Engineer: The target is the ATP-dependent Clp protease ATP-binding subunit ClpC1 from Posidoniimonas polymericola.

Target sequence: MVKPEKMTDRSRRVLAMAGEEANARGADAVEPQHLLLGLLRDQGLAQCALGNAAGLDYEKYSATLPHPNDQGGPQRELPFSEQSQSALDAAIEELSPLGHNYVGTEHLLLGLARESGGAESLDLASLGTSFSEIRAEVYGILGHDVPQ

Starting minibinder: MGLKEVIKEYISYVENGEDDPKIKQVANILLDLLEQPYHQEKEKYGDKDDEVKFFYQLIQYLEEFAESKSGYSSSFMYKARDLLKKYLEKLEQ

Here is the predicted structure of the unmutated complex.
């Protein structure tokens, strides 16, 4: 049985920001695109990897999304969509190859990138990148060799 | 790259007088990278260990600097640099 992994404060902040992005767009759930927006807002390792792999920053990516109806209503605590939950589950799986015992923003990004190939709401190829390119950037920043 | 190289980049940017947003970006990357050594040391030795206290202080300085408003460079930028120089010496031995 896998013990629950400790999520870092920065990772919790990324998820909170994803919720803000979903609420601002009138969504009923936190979707993969909201998770990506949260990672880009964090301005740390994950944002750097996305910049290196795809030239993305928050403003560039946000401009590619349809404008949801932002009515400025109260912030609701939203569930994660099925696709977002798959990304979070994948993030936990990314700890083992790195030998980590915490869930950091790098793992959130790896999980999101790994699972987005099957999610039609987030298409890495249309962003000019791939899971393997994002993984290489993350591992490069961490100082790890990419496993075979 | 890796932790040592990002530490060197932070120190270099501070010493060269780079713009605050550029230095803050590196500070945020360092905050992500320091999670591993901090949690590893804390799990093994606990909160009263001198190296755990060192990481805690370094992380606090980096967080205070990274969250400061543009144009309000704090002494935290320089305090973090000083601690990172000490840590880098240890890593290079």
């Amino acid at each position: 049985m896998v013990k629950p992994e400790k999520m870092t404060d920065r990772s919790r902040r990324v998820l909170a920001m994803a919720g803000e992005e979903a609420n601002a767009r009138g969504a009923d759930a936190v979707e993969p695109q909201h998770l990506l927006l949260g990672l880009l807002r964090d301005q740390g390792l994950a944002q750097c990897a996305l910049g290196n792999a795809a030239g993305l920053d928050y403003e560039k990516y946000s401009a590619t999304l349809p404008h949801p109806n932002d009515q400025g209503g109260p912030q609701r605590e939203l569930p994660f969509s099925e696709q977002s939950q798959s990304a979070l589950d994948a993030a936990i799986e990314e700890l083992s190859p790195l030998g980590h015992n915490y869930v950091g923003t790098e793992h959130l990004l790896l999980g999101l990138a790994r699972e987005s190939g099957g999610a039609e709401s987030l298409d890495l190829a249309s962003l000019g990148t791939s899971f393997s390119e994002i993984r290489a950037e993350v591992y490069g920043i961490l100082g790890h060799d990419v496993p075979q | 790259m890796g932790l040592k190289e990002v530490i060197k980049e932070y120190i270099s940017y501070v010493e060269n007088g780079e713009d605050d947003p550029k230095i803050k970006q590196v500070a945020n990357i360092l905050l992500d990278l320091l999670e591993q050594p901090y949690h590893q040391e804390k799990e093994k030795y606990g909160d009263k260990d001198d190296e755990v206290k060192f990481f805690y202080q370094l992380i606090q300085y980096l967080e205070e600097f990274a969250e400061s408003k543009s144009g309000y460079s704090s002494s935290f930028m320089y305090k973090a640099r000083d601690l990172l120089k000490k840590y880098l010496e240890k890593l290079e031995q």

Analyst: All structures and binding outcomes here are computed predictions, not measurements.

Engineer: The first trial changes the binder's H to A at position 39, Q to E at 40 and S to D at 74. What happens?

Analyst: It ranks worse, so the starting design stays. In helix 2, H39 grazes the target's N101, while A39 grazes N101 and Y102. Position 40 and helix 4's position 74 have no lasting target contact before or after, so the contacts don't explain the drop.

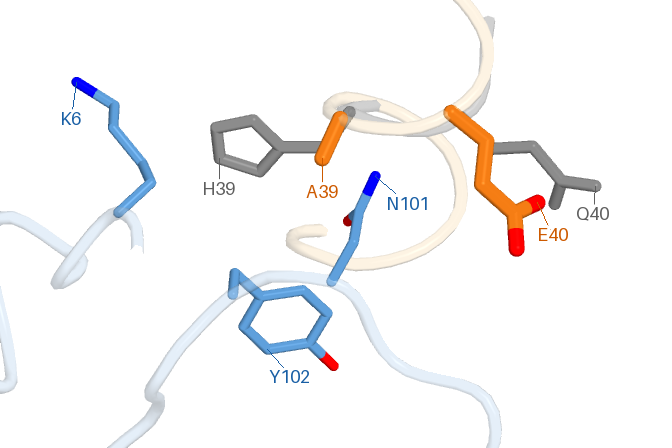
H to A at 39 and Q to E at 40 near target K6, N101 and Y102, with old side chains gray, new ones orange and target residues blue. Here and below, any dashes link polar atoms that lie close in one sampled model; the text follows the consensus of the predictions, so the two can differ.

Engineer: What about V to H at position 6, L to I at 33 and E to N at 35?

Analyst: Predicted affinity is higher, making this the best design so far. In helix 1, H6 hydrogen-bonds to the backbone of target I141, where valine had no stable contact. In helix 2, I33 keeps target I141 but loses L45 and L142, and N35 keeps Y102 but loses T8. The new bond may help, though binder G2 loses its own to I141 and no mutation is isolated.

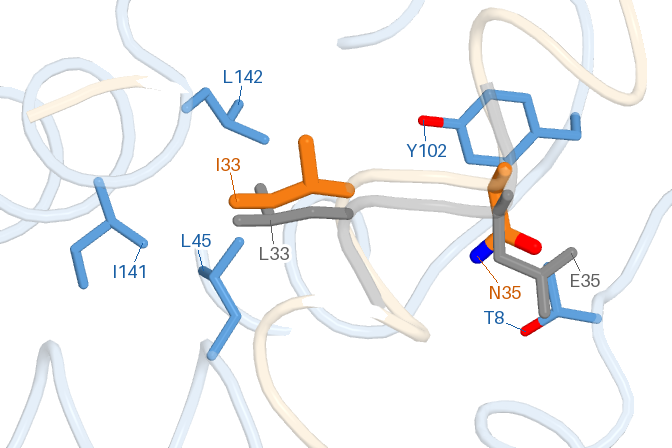
L to I at 33 and E to N at 35, with target T8, L45, Y102, I141 and L142.

Engineer: And L to A at position 31?

Analyst: That is expected to help, and it carries forward. Both side chains only brush target R10 from helix 2. Elsewhere, binder E63 gains a salt bridge with R10, N28 bonds to the target's Q43 backbone, and N35 meets T8. The smaller residue may let its neighbors settle closer.

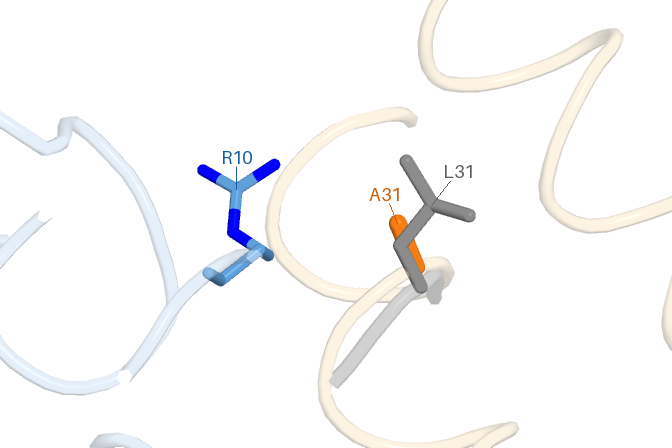
L to A at 31 beside target R10.

Engineer: How does Q to E at position 40 do alone?

Analyst: It ranks about the same and isn't kept. Glutamine skims target N101, and glutamate skims G99 and N101, so the added charge seems to find no firm partner.

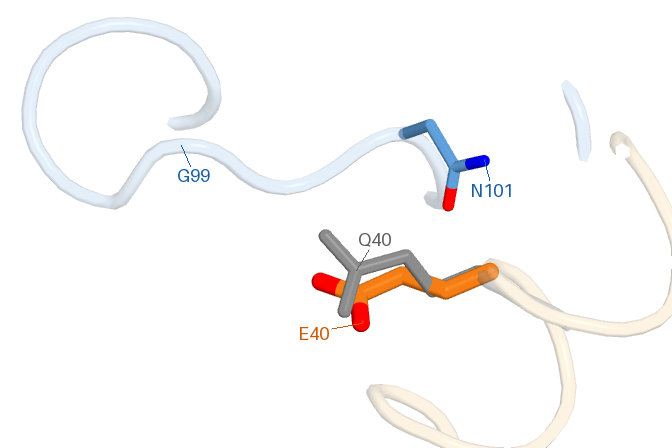
Q to E at 40 near target G99 and N101.

Engineer: Take H to M at position 6, N to S at 28 and A to F at 31.

Analyst: This is far less likely to bind, by the model, and is dropped. There is no reliable placement from which to read new contacts. The mutations remove H6, which bonded to target I141, and helix 2's N28, which bonded to target R10 and Q43. They also add bulk where shrinking helped. Any of these could matter.

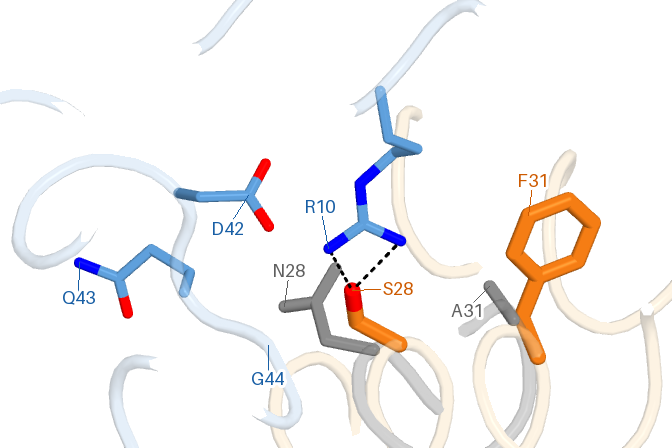
N to S at 28 and A to F at 31, with target R10, D42, Q43 and G44.

Engineer: What does D to N at position 32 do?

Analyst: Predicted affinity falls sharply, so aspartate stays. From helix 2, D32 forms a salt bridge with target R10 and hydrogen bonds to T105 and the L45 backbone. Neutral asparagine still lies against L45 and bonds to T105, but loses the bridge and backbone bond. Binder E63 also loses its bridge to target R13. The charge appears worth having despite the target's acidic D42 and E106 nearby.

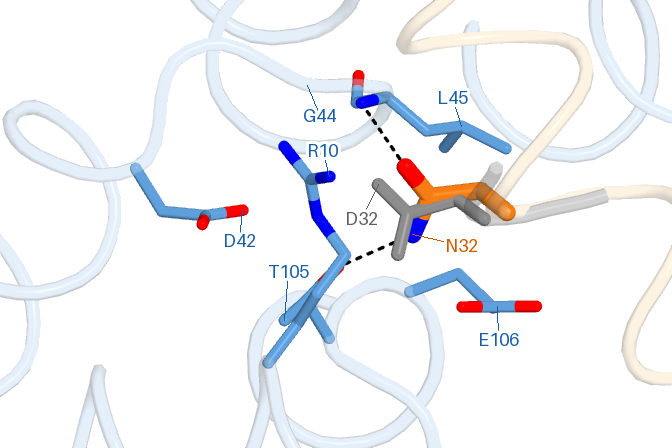
D to N at 32 among target R10, D42, G44, L45, T105 and E106.

Engineer: Consider I to L at position 29, I to F at 33, Q to P at 36 and E to D at 63.

Analyst: The set ranks far worse and is discarded. In helix 2, position 29 moves from target C48 to G44 and L45, F33 adds L45, and P36 keeps Y102 but loses H100. In helix 3, the shorter D63 still bridges to target R10, but loses R13 and approaches acidic D9. That repulsion or proline's disruption of the helix could contribute.

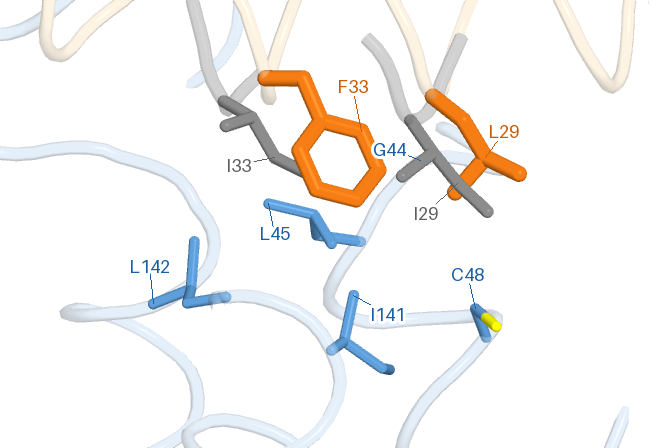
I to L at 29 and I to F at 33, with target G44, L45, C48, I141 and L142.

Engineer: How about N to S at position 35, E to A at 63 and E to Q at 67?

Analyst: These are expected to reduce affinity and aren't kept. S35 retains target Y102 but loses T8, and helix 3's position 67 only grazes target R13 either way. Alanine at 63 gives up the salt bridges to R10 and R13, a plausible but unisolated cause.

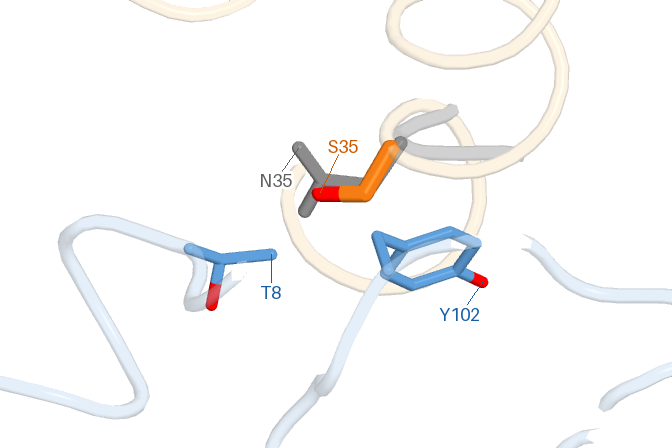
N to S at 35 with target T8 and Y102.

Engineer: And G to Q at position 2, H to E at 6 and E to Q at 63?

Analyst: Binding is much less likely, by the model, so none carries forward. In the binder's opening loop, Q2 loses glycine's faint contact with target I141 through G143. E6 lacks histidine's bond to I141, and neutral Q63 merely brushes target R10, without salt bridges. The damage may be shared.

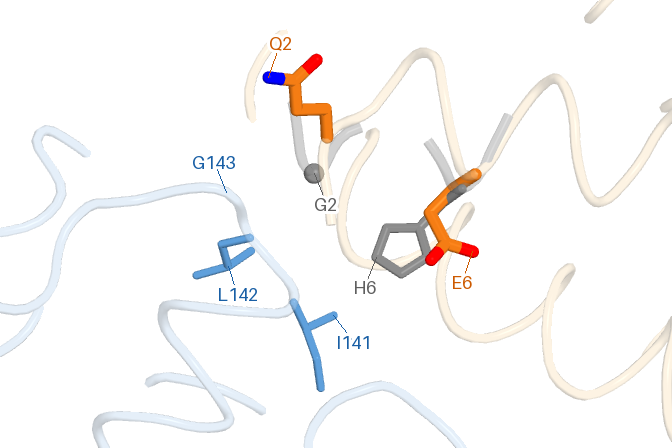
G to Q at 2 and H to E at 6, near target I141, L142 and G143.

Engineer: What comes of I to L at position 29, Q to R at 36, H to A at 39 and Q to E at 40?

Analyst: They are expected to enhance affinity, and this becomes the best design so far. L29 trades target C48 for hydrophobic L45 and I141, though binder I33 loses I141. R36 gives up target Y102 but hydrogen-bonds to H100. A39 still rests against Y102 but loses the backbone bond to N101, while E40 now bonds to N101's backbone and lies against both. The mutations at 29, 39 and 40 all appeared in earlier trials without a gain, so the benefit may come from R36 or from the combination.

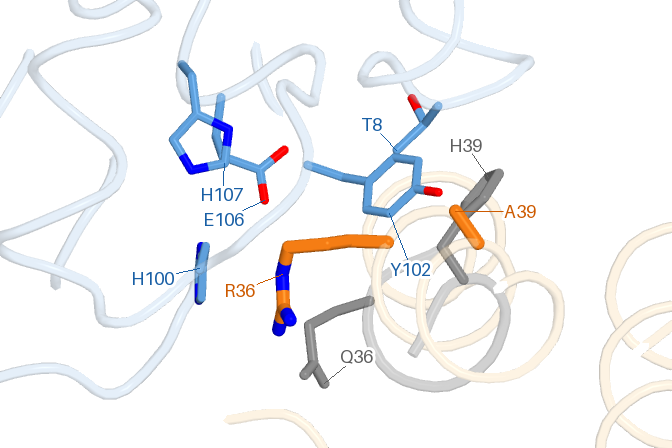
Q to R at 36 and H to A at 39, with the old binder laid onto the new pose, beside target T8, H100, Y102, E106 and H107.

Engineer: What about Q to K at position 25?

Analyst: Predicted affinity is essentially unchanged, so glutamine stays. It has no persistent target contact from this spot in helix 2, and lysine only brushes target C48, apparently too little to matter.

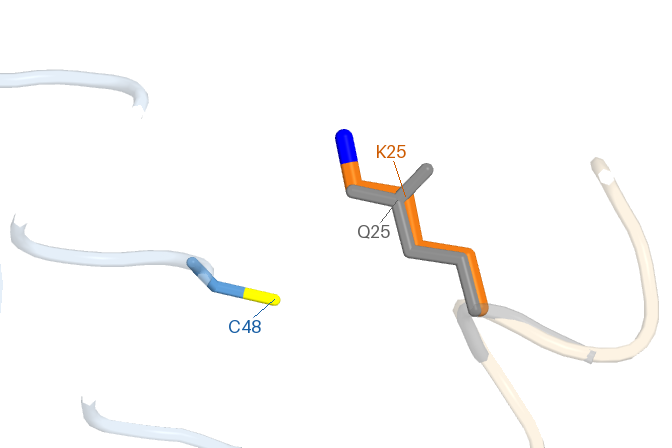
Q to K at 25 near target C48.

Engineer: Take A to M at position 31, D to E at 32, R to S at 36 and A to E at 39.

Analyst: That ranks much worse and is set aside. M31 still just grazes target R10, E32 keeps aspartate's salt bridge and hydrogen bonds, and E39 adds a backbone bond to target N101. But S36 loses the bond to target H100, and binder N35 loses its bonds to the target's D9 and R10 backbone. Keeping the charge at 32 is evidently not enough.

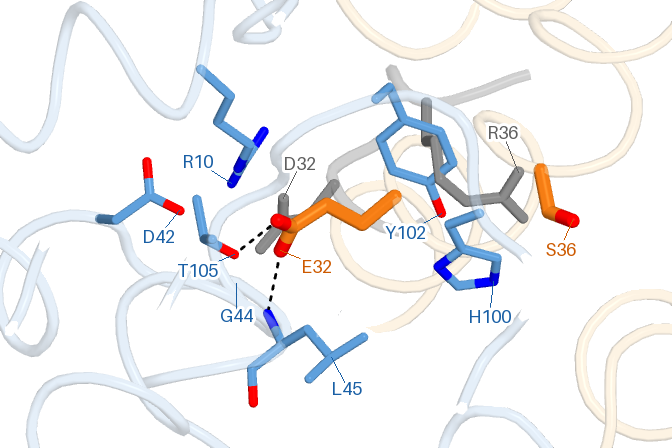
D to E at 32 and R to S at 36, with target R10, D42, G44, L45, H100, Y102 and T105.

Engineer: How does K to A at position 44 fare?

Analyst: The ranking holds about level, and lysine stays. Neither residue engages the target from this part of helix 2, which fits the result.

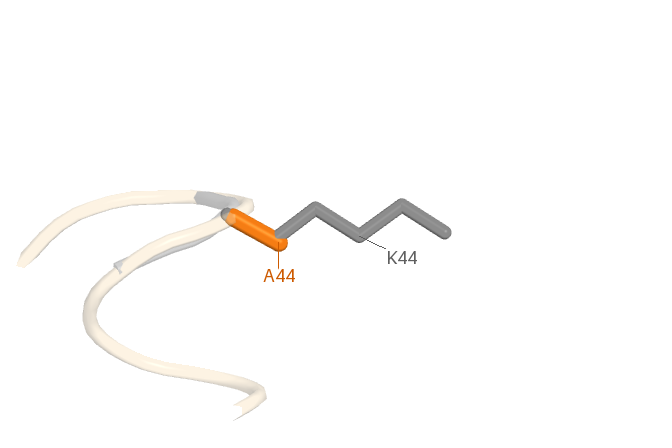
K to A at 44, with no target residue close enough to draw.

Engineer: And D to P at position 50?

Analyst: It is expected to hurt badly and isn't kept. Neither residue has a lasting target contact, yet binder N35 loses its bonds to the target backbone and D32 loses target G44. Proline may distort helix 3 and shift the binding face indirectly.

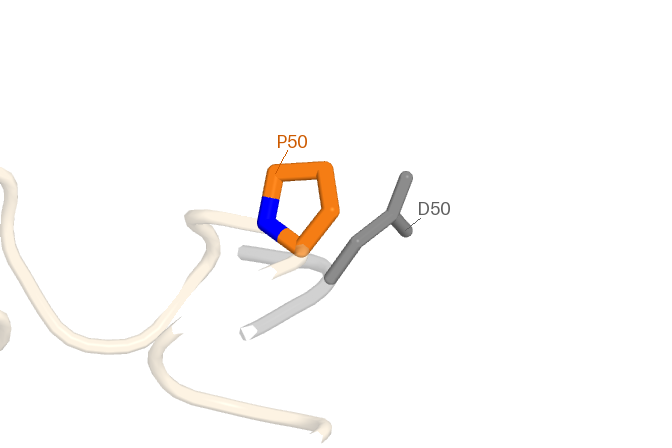
D to P at 50, with no target residue close enough to draw.

Engineer: What does L to K at position 29 do?

Analyst: Predicted affinity is far lower, so leucine stays. Lysine keeps target I141 but loses L45, and binder N35 again loses its bonds to the target backbone. A charged side chain probably suits this hydrophobic patch poorly.

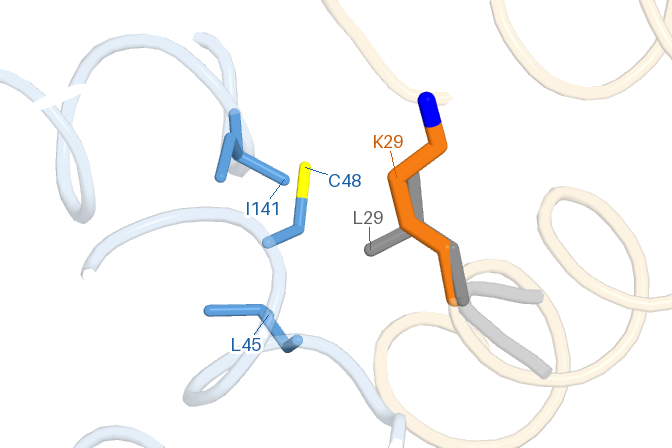
L to K at 29 with target L45, C48 and I141.

Engineer: Consider M to A at position 1, A to G at 31, R to V at 36 and E to M at 63.

Analyst: This ranks far worse, with no trustworthy bound arrangement, and is dropped. Previously M1 made a backbone bond with target G140, R36 bonded to H100, and E63 bridged to R10 and R13. Valine and methionine cannot supply those side-chain bonds, and glycine may loosen helix 2, but the causes can't be separated.

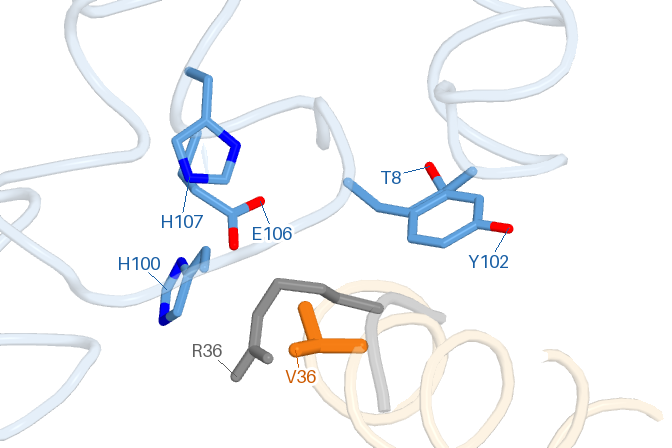
R to V at 36, with the variant laid onto the earlier design's pose, near target T8, H100, Y102, E106 and H107.

Engineer: Which design is best overall?

Analyst: The one carrying H6, L29, A31, I33, N35, R36, A39 and E40. It ranks far better than the start, with a confidently predicted interface.

Final sequence: MGLKEHIKEYISYVENGEDDPKIKQVANLLADILNRPYAEEKEKYGDKDDEVKFFYQLIQYLEEFAESKSGYSSSFMYKARDLLKKYLEKLEQ

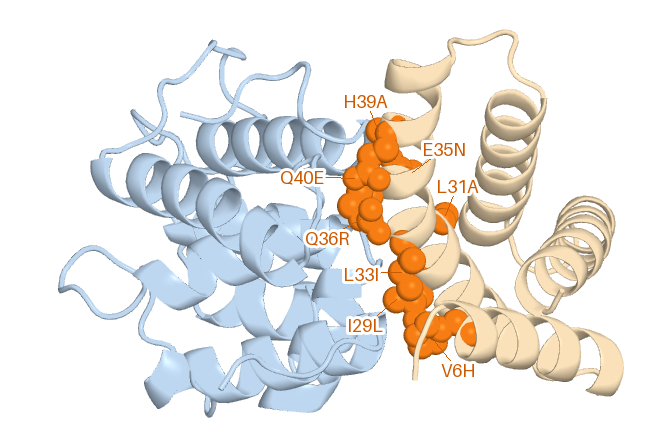
The final complex, with the target pale blue, the binder pale orange and side chains that differ from the start as orange spheres.

Engineer: What does this target want from a binder?

Analyst: The predictions favor acidic residues facing its R10 and R13: aspartate at binder position 32 and, with less direct evidence, glutamate at 63. They also favor a hydrophobic residue at 29, against target L45 and I141, and a small alanine at 31.

Polar contacts surround these, though their individual worth is less certain. Binder H6 bonds to the target's I141 backbone, N28 to R10, N35 to the D9 and R10 backbone, and R36 to H100. Binder E40 and E43 engage the target's N101 and Y102 loop, with E43 also bridging to K6.

The predictions argue against neutralizing 32, putting lysine at 29 or placing proline in the binder's helices, even away from the interface. Every set that replaced E63 or R36 also ranks worse.